A glutamate stands out on the helical surface of this target, a CheY-like response regulator from Methanocella: both CDR1 and CDR2 of the starting nanobody reach it. All structures and outcomes here come from computer prediction, with no experimental check.

Target: MPMIECSPACRVGIAIVEDEKELVKVYEKAFSRRKIEICFIAYDGLEAVKLYLSCTPRPHAVLMDYRLPIMNGLEATSEIKKIDPEAKVIFLSADVSVRDDAMKAGAFAFLKKPASLKEILDTVQKALGRIPAV

Starting nanobody: DVQLVESGGGVVQPGGSLRLSCVASGYISSMLYIGWYRQAPGKEREKVAHIVSSGSTNYADSAKGRFTISRDESKNTVYLQMNSLRPEDTAAYYCRAIPLDSIRWYWGQGTLVTVSS

Predicted complex (target, then binder):
Amino acid sequence: MPMIECSPACRVGIAIVEDEKELVKVYEKAFSRRKIEICFIAYDGLEAVKLYLSCTPRPHAVLMDYRLPIMNGLEATSEIKKIDPEAKVIFLSADVSVRDDAMKAGAFAFLKKPASLKEILDTVQKALGRIPAV
Amino acid sequence: DVQLVESGGGVVQPGGSLRLSCVASGYISSMLYIGWYRQAPGKEREKVAHIVSSGSTNYADSAKGRFTISRDESKNTVYLQMNSLRPEDTAAYYCRAIPLDSIRWYWGQGTLVTVSS
């Protein structure tokens, strides 16, 4: 599979992985208003891994939902971290029982759904290095 | 270029066991996703189980507790161990895979499983 030239801004941007299209639209609007570059959008975990692999430069961070078709967010996070150990994956789940697994897989952060848009944006900006993690 | 060849199907009585094999022409460790699917006559093809490159496995509800997917890299083979077989498990079983660095899905030609008394 040939590498796909992504926007240079991907180096400071985010990928969105979410199967609910209306929620993706909400994220797109919120990120655009804060001038956060969106590298790609994936609607299942397999697509996320393949887009992450093919995108050069890689997105700086990934917003990853847990419940996804084909390959779930935990599986996708593990695969992405194998490709790029430096990947910053922000994991979103209504199921808090997977928090430890997500962190062991190398997630940057875990957010319990429902999470406020403010909480998501704050976490994204920490992952992008716009505000300090501590 | 990947070729997948399934084997191990046959006729078995209810409660019996079968082990299906999927032999790949490429290295199975380079496959992002390898799954077993099945299609009963007149029904849509459905996932049974999958294993991803990291080793994580996932099962359809109908397979949980009865079927186990595994891989053996030394034999370049993915297995589906099927226990406690039921007549509703009767189907053609297919192996499906996609390499990490490819956009192409590959399918085997299938192996038939018949569960009847």

That glutamate is the target's Glu79. Numbering is sequential along each chain, not an antibody scheme. Every change is to the nanobody, and the starting design is the first running best.

## Variant 1: Ser102, Trp105

CDR3 takes proline in place of Ser102, which makes a backbone hydrogen bond with the target's Lys50, and tyrosine in place of Trp105, which rests on its Leu46. Predicted affinity is far lower. No reliable pose emerges; proline may distort the loop, or tyrosine may cover less of the leucine.

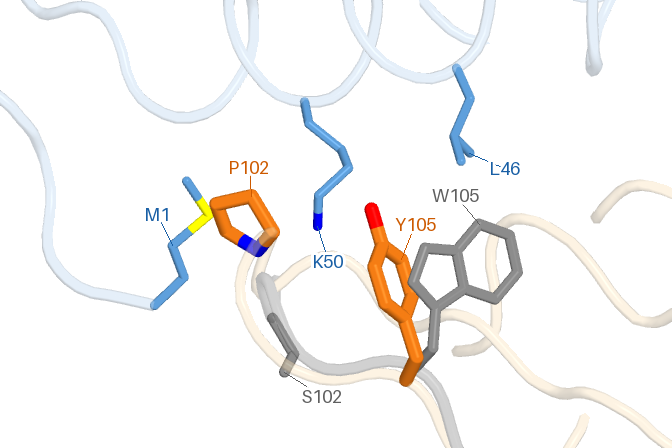
Pro102 and Tyr105 overlaid on the earlier pose near Met1, Leu46 and Lys50, with old side chains gray, new ones orange and target residues blue. Dashes in these pictures mark polar contacts in a single prediction; the description keeps to bonds found in a majority of the models.

## Variant 2: Val52, Ser53

CDR2 gets threonine in place of Val52, which lies against the target's Met71, Glu75 and Glu79, and aspartate in place of Ser53, which hydrogen-bonds to its Glu79 and Lys82. The variant ranks far worse. Its placement is uncertain, but Glu79 could repel the aspartate.

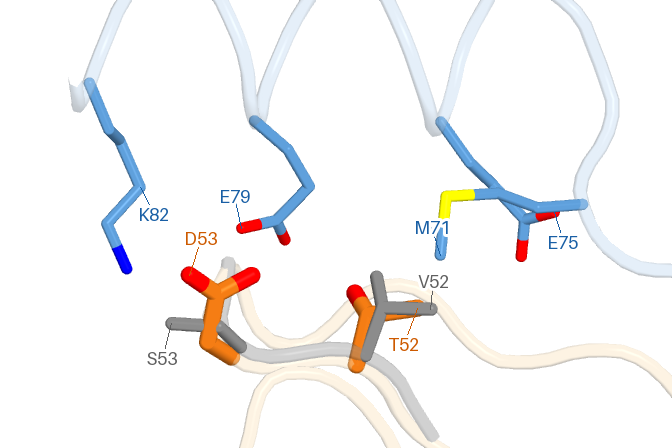
Thr52 and Asp53 overlaid on the earlier pose, with target Met71, Glu75, Glu79 and Lys82.

## Variant 3: Ser53, Asp101

Here asparagine stands in place of Ser53, and glycine in place of CDR3's Asp101, whose backbone pairs with that of the target's Met1. This is a far poorer predicted binder, with no dependable pose. Asparagine may crowd the serine's site, and glycine may loosen CDR3.

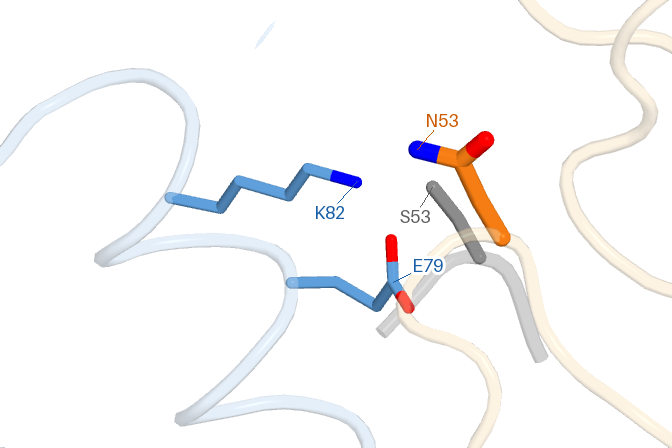
Asn53 with target Glu79 and Lys82.

## Variant 4: Leu32, Asn58

CDR1's Leu32 nestles among the target's Leu46, Val49, Lys50, Met71 and Glu79, while CDR2's Asn58 grazes its Asn72 and Glu75. With serine in place of Leu32 and lysine in place of Asn58, predicted affinity is far lower. The pose is unresolved; serine probably leaves a largely hydrophobic patch uncovered.

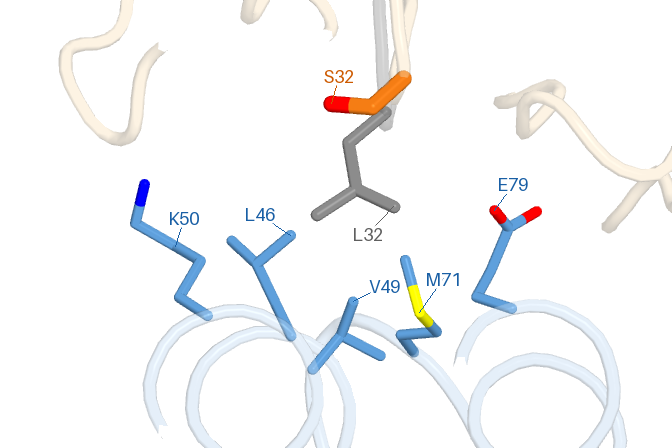
Ser32 overlaid on the earlier pose, among target Leu46, Val49, Lys50, Met71 and Glu79.

## Variant 5: Ser53, Leu100

Tyrosine goes in place of both Ser53 and CDR3's Leu100, which leans on the target's Leu53. The design ranks worse and cannot be placed with confidence. Either ring may be too bulky.

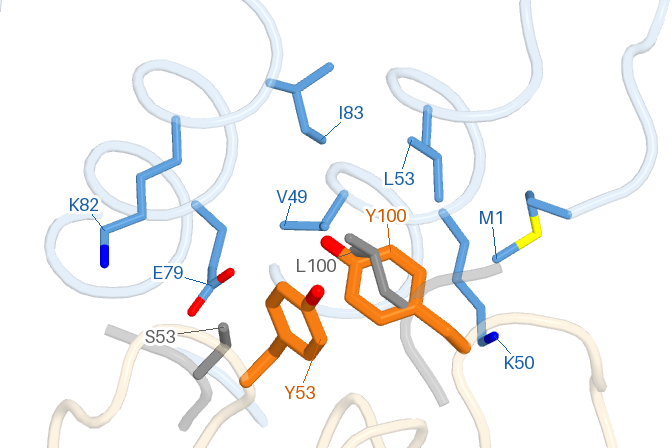
Tyr53 and Tyr100 near target Leu53, Glu79, Lys82 and Ile83.

## Variant 6: Val52, Asn58

This variant has aspartate in place of Val52 and arginine in place of the peripheral Asn58. It is a far poorer predicted binder. The model settles on no pose, perhaps because aspartate brings negative charge beside the target's Glu75 and Glu79.

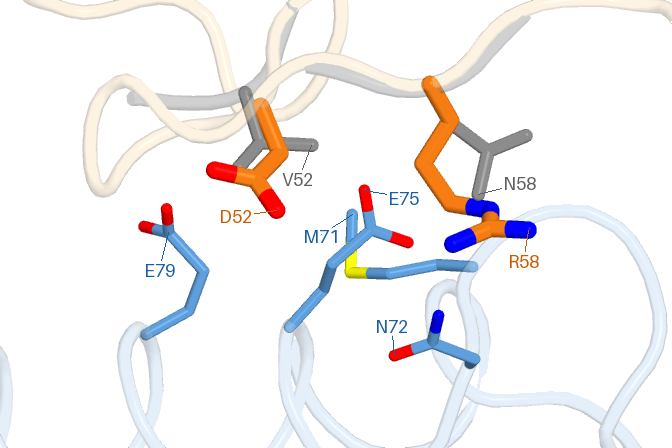
Asp52 and Arg58 overlaid on the earlier pose, with target Met71, Asn72, Glu75 and Glu79.

## Variant 7: Tyr33, Ser53

Leucine in place of CDR1's Tyr33, which covers the target's Ile70, accompanies aspartate in place of Ser53. Predicted affinity is lower, and the pose uncertain. Leucine may lack the ring's reach, while aspartate again risks repulsion.

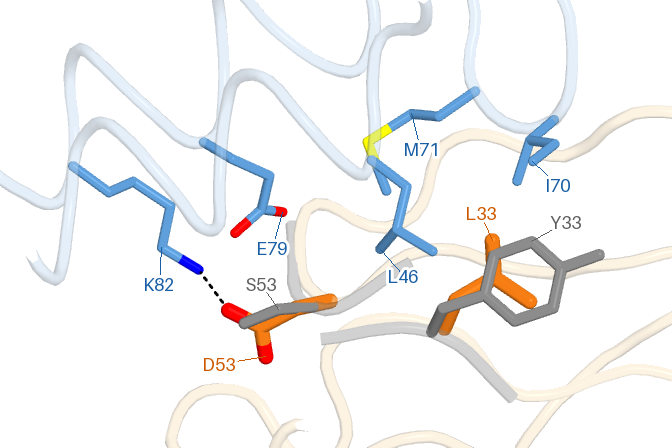
Leu33 and Asp53 near target Ile70, Glu79 and Lys82.

## Variant 8: Ser53, Pro99

The changes are lysine in place of Ser53 and glutamate in place of CDR3's Pro99, which brushes the target's Lys50. The variant ranks worse, without a trustworthy pose. Lysine could pair with the target's Glu79 but may be too long or repelled by its Lys82; losing proline may also relax CDR3.

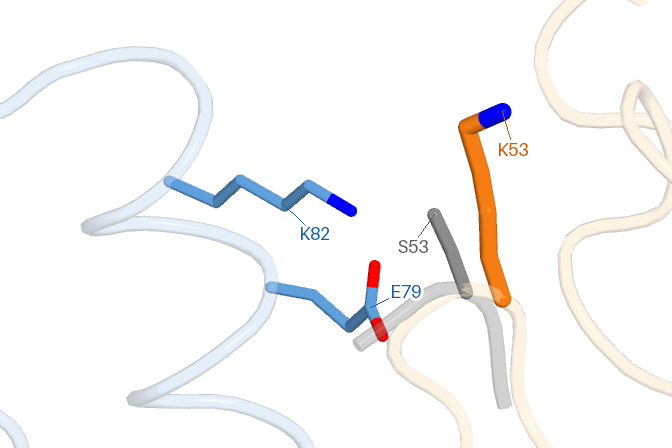
Lys53 with target Glu79 and Lys82.

## Variant 9: Ser53, Ser54

Both of these CDR2 serines hydrogen-bond to the target's Glu79. Isoleucine in place of Ser53 and aspartate in place of Ser54 give a far poorer predicted binder. Its contacts are unclear, but neither new side chain would normally donate a hydrogen bond to glutamate.

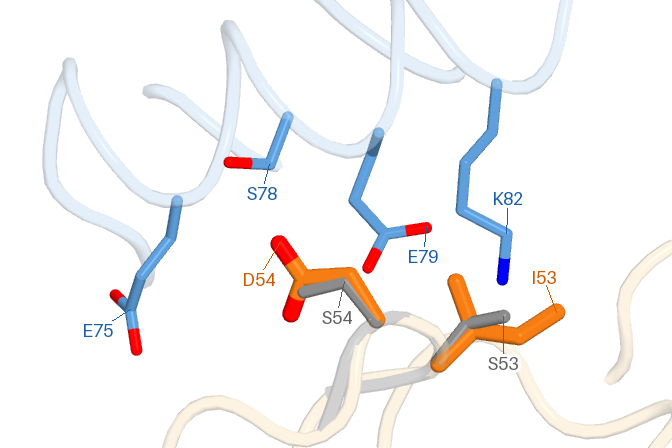
Ile53 and Asp54 overlaid on the earlier pose, near target Glu75, Ser78, Glu79 and Lys82.

## Variant 10: Leu32, Tyr33

CDR1's contacts with the target's hydrophobic patch change together: phenylalanine in place of Leu32, leucine in place of Tyr33. Predicted affinity is far lower, with no convincing pose. Both replacements are hydrophobic, so shape probably matters too.

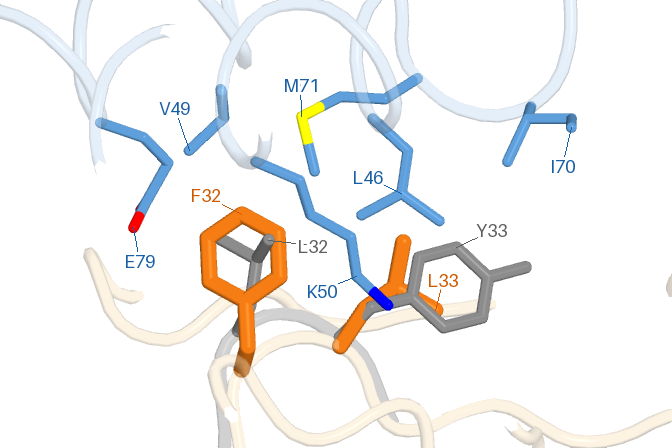
Phe32 and Leu33 near target Leu46, Val49, Ile70 and Met71.

## Variant 11: Leu32, Ser53

Asparagine in place of Leu32 comes with tyrosine in place of Ser53. The design ranks far worse. It has no firm placement, plausibly because hydrophobic packing and the serine's hydrogen bonds are disturbed at once.

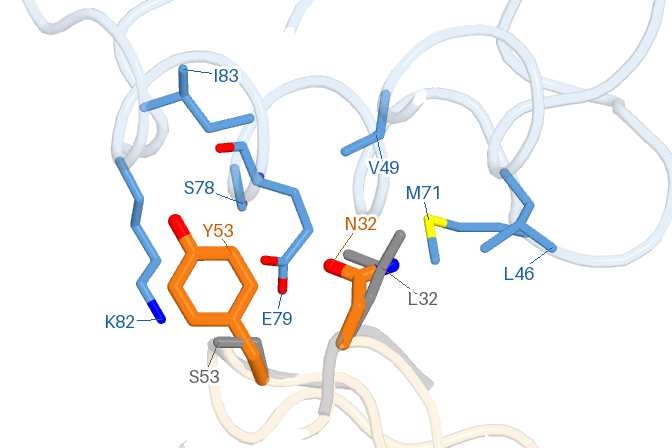
Asn32 and Tyr53 overlaid on the earlier pose, near target Leu46, Val49, Met71, Glu79 and Lys82.

## Variant 12: Ser56, Asp101

Next come alanine in place of CDR2's Ser56, which skims the target's Glu75, and valine in place of Asp101, the backbone partner of its Met1. The result is a far poorer predicted binder, with an unresolved pose. The contacts offer no clear explanation, though aspartate may help shape CDR3.

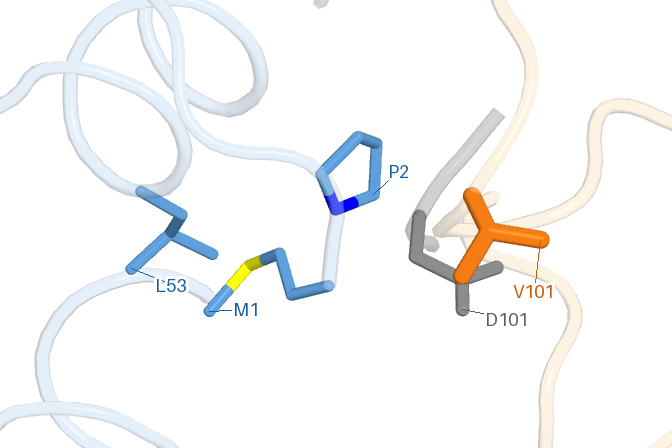
Val101 with target Met1, Pro2 and Leu53.

## Variant 13: Ile103, Arg104

CDR3 receives threonine in place of Ile103, which touches the target's Met1, and lysine in place of Arg104, which has no lasting contact. Predicted affinity is higher, and this becomes the running best. Neither new residue holds the target steadily, so their contacts do not explain the gain.

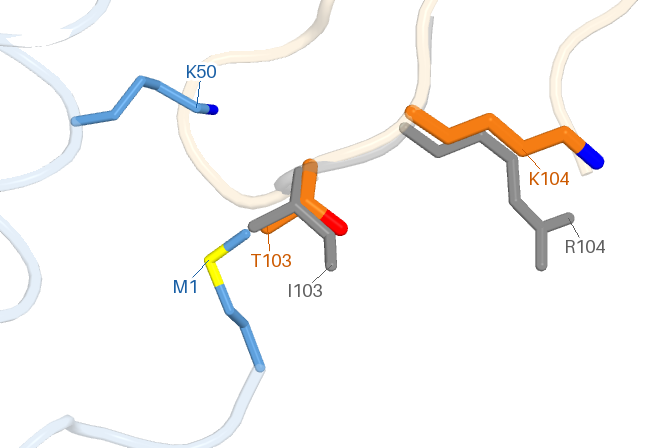
Thr103 and Lys104 with target Met1 and Lys50.

## Variant 14: Asn58, Trp105

The new running best takes leucine in place of Asn58, at the rim, and phenylalanine in place of Trp105, over the target's Leu46. It then ranks far worse and yields no reliable pose. Like tyrosine earlier, phenylalanine may be too small.

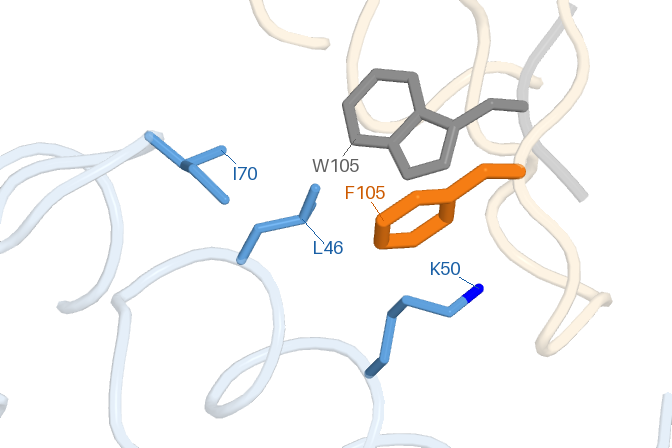
Phe105 with target Leu46, Lys50 and Ile70.

## Variant 15: Ser53, Ser102

Isoleucine appears in place of Ser53, still bonded to the target's Glu79 and Lys82, and asparagine in place of Ser102, bonded to its Lys50. Predicted affinity is far lower. The pose is doubtful, and the lost hydroxyl at position 53 is one possible cause.

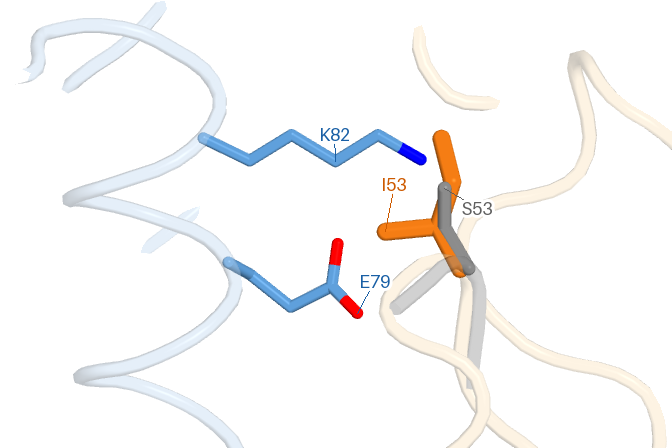
Ile53 overlaid on the earlier pose, with target Glu79 and Lys82.

## Variant 16: Tyr33, Thr103

Alanine goes in place of Tyr33, now against the target's Leu46 and Ile70, and isoleucine returns in place of Thr103, which has no steady partner. This is a far poorer predicted binder, lacking a clear pose. The starting design accommodates Ile103, so the missing ring is the likelier cause.

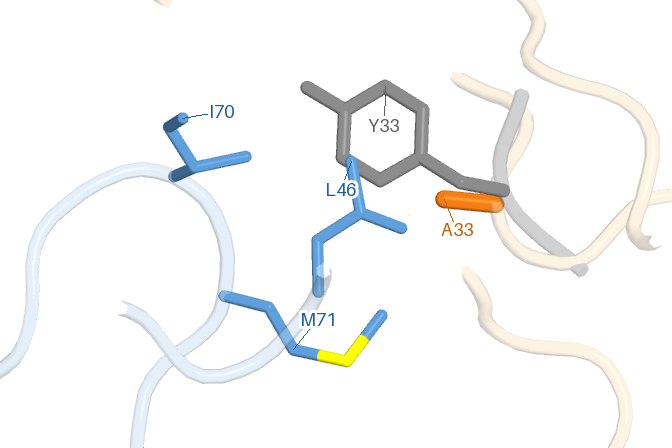
Ala33 with target Leu46, Ile70 and Met71.

## Variant 17: Val52, Ile98

Threonine is tried in place of Val52, now resting on the target's Met71, and in place of CDR3's Ile98, which lies against its Leu46 and Lys50. The variant ranks better and becomes the running best.

Thr52 packs against the target's Met71 and Glu75 and hydrogen-bonds to its Glu79. Thr98 keeps the old packing and adds a hydrogen bond to Lys50. The nanobody's Ser53 gains a side-chain bond to Glu79, while its Leu100 loses a backbone bond to Lys50. Threonine probably suits these mixed surfaces by keeping a branched shape and adding a hydroxyl, though neither change is tested alone. Thr52's presence here also points to Asp53 as the trouble in variant 2.

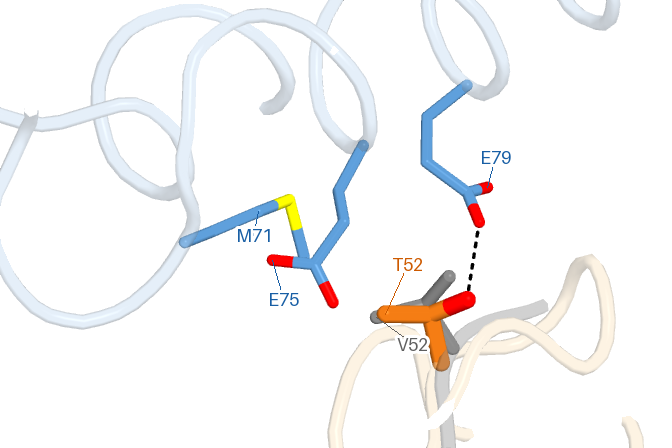
Thr52 with target Met71, Glu75 and Glu79.

## Variant 18: Ser56, Leu100

This variant puts asparagine in place of Ser56, at the edge of the target's Glu75, and aspartate in place of Leu100, now against its Leu53 and Ile83. Predicted affinity is far lower.

Asn56 packs against Glu75, but Asp100 only grazes the target's Met1 and Leu53. The nanobody's Leu32 also loses the target's Met71, and its Pro99 a backbone bond to Lys50. A charge on this hydrophobic spot probably unsettles the interface.

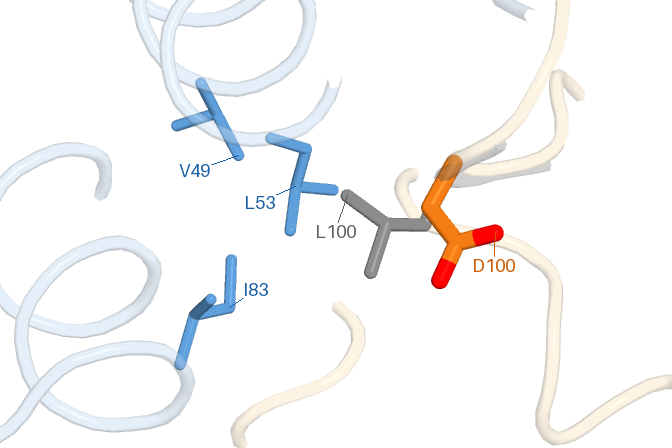
Asp100 with target Val49, Leu53 and Ile83.

## What the predictions favor

The overall best is variant 17, carrying Thr52, Thr98, Thr103 and Lys104. It is a far better predicted binder than the start, with a moderately confident modelled interface.

Final nanobody: DVQLVESGGGVVQPGGSLRLSCVASGYISSMLYIGWYRQAPGKEREKVAHITSSGSTNYADSAKGRFTISRDESKNTVYLQMNSLRPEDTAAYYCRATPLDSTKWYWGQGTLVTVSS

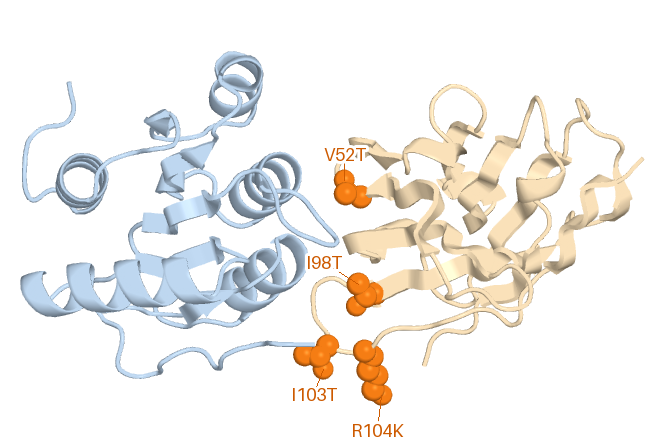
The final complex, with the target pale blue, the nanobody pale orange and changed side chains as orange spheres.

Because changes come in pairs, preferences at single positions are inferences. The predictions favor well-fitted hydrophobic side chains on the target's nonpolar surface: the nanobody's Leu32 against Leu46, Val49 and Met71, its Tyr33 against Leu46, Ile70 and Met71, its Trp105 over Leu46, and its Leu100 on Leu53 and Ile83.

Around the target's charges, they favor small hydroxyl-bearing residues. The nanobody's Thr52, Ser53 and Ser54 bond to Glu79, with Ser53 also reaching Lys82, while its unchanged His50 bonds to Glu75. The target's Lys50 is held by Thr98 and by backbone bonds from Pro99 and Ser102.

The predictions argue against acidic side chains facing Glu79, anything larger than serine at nanobody position 53, smaller side chains at 33 and 105, and small polar or charged residues at 32 and 100.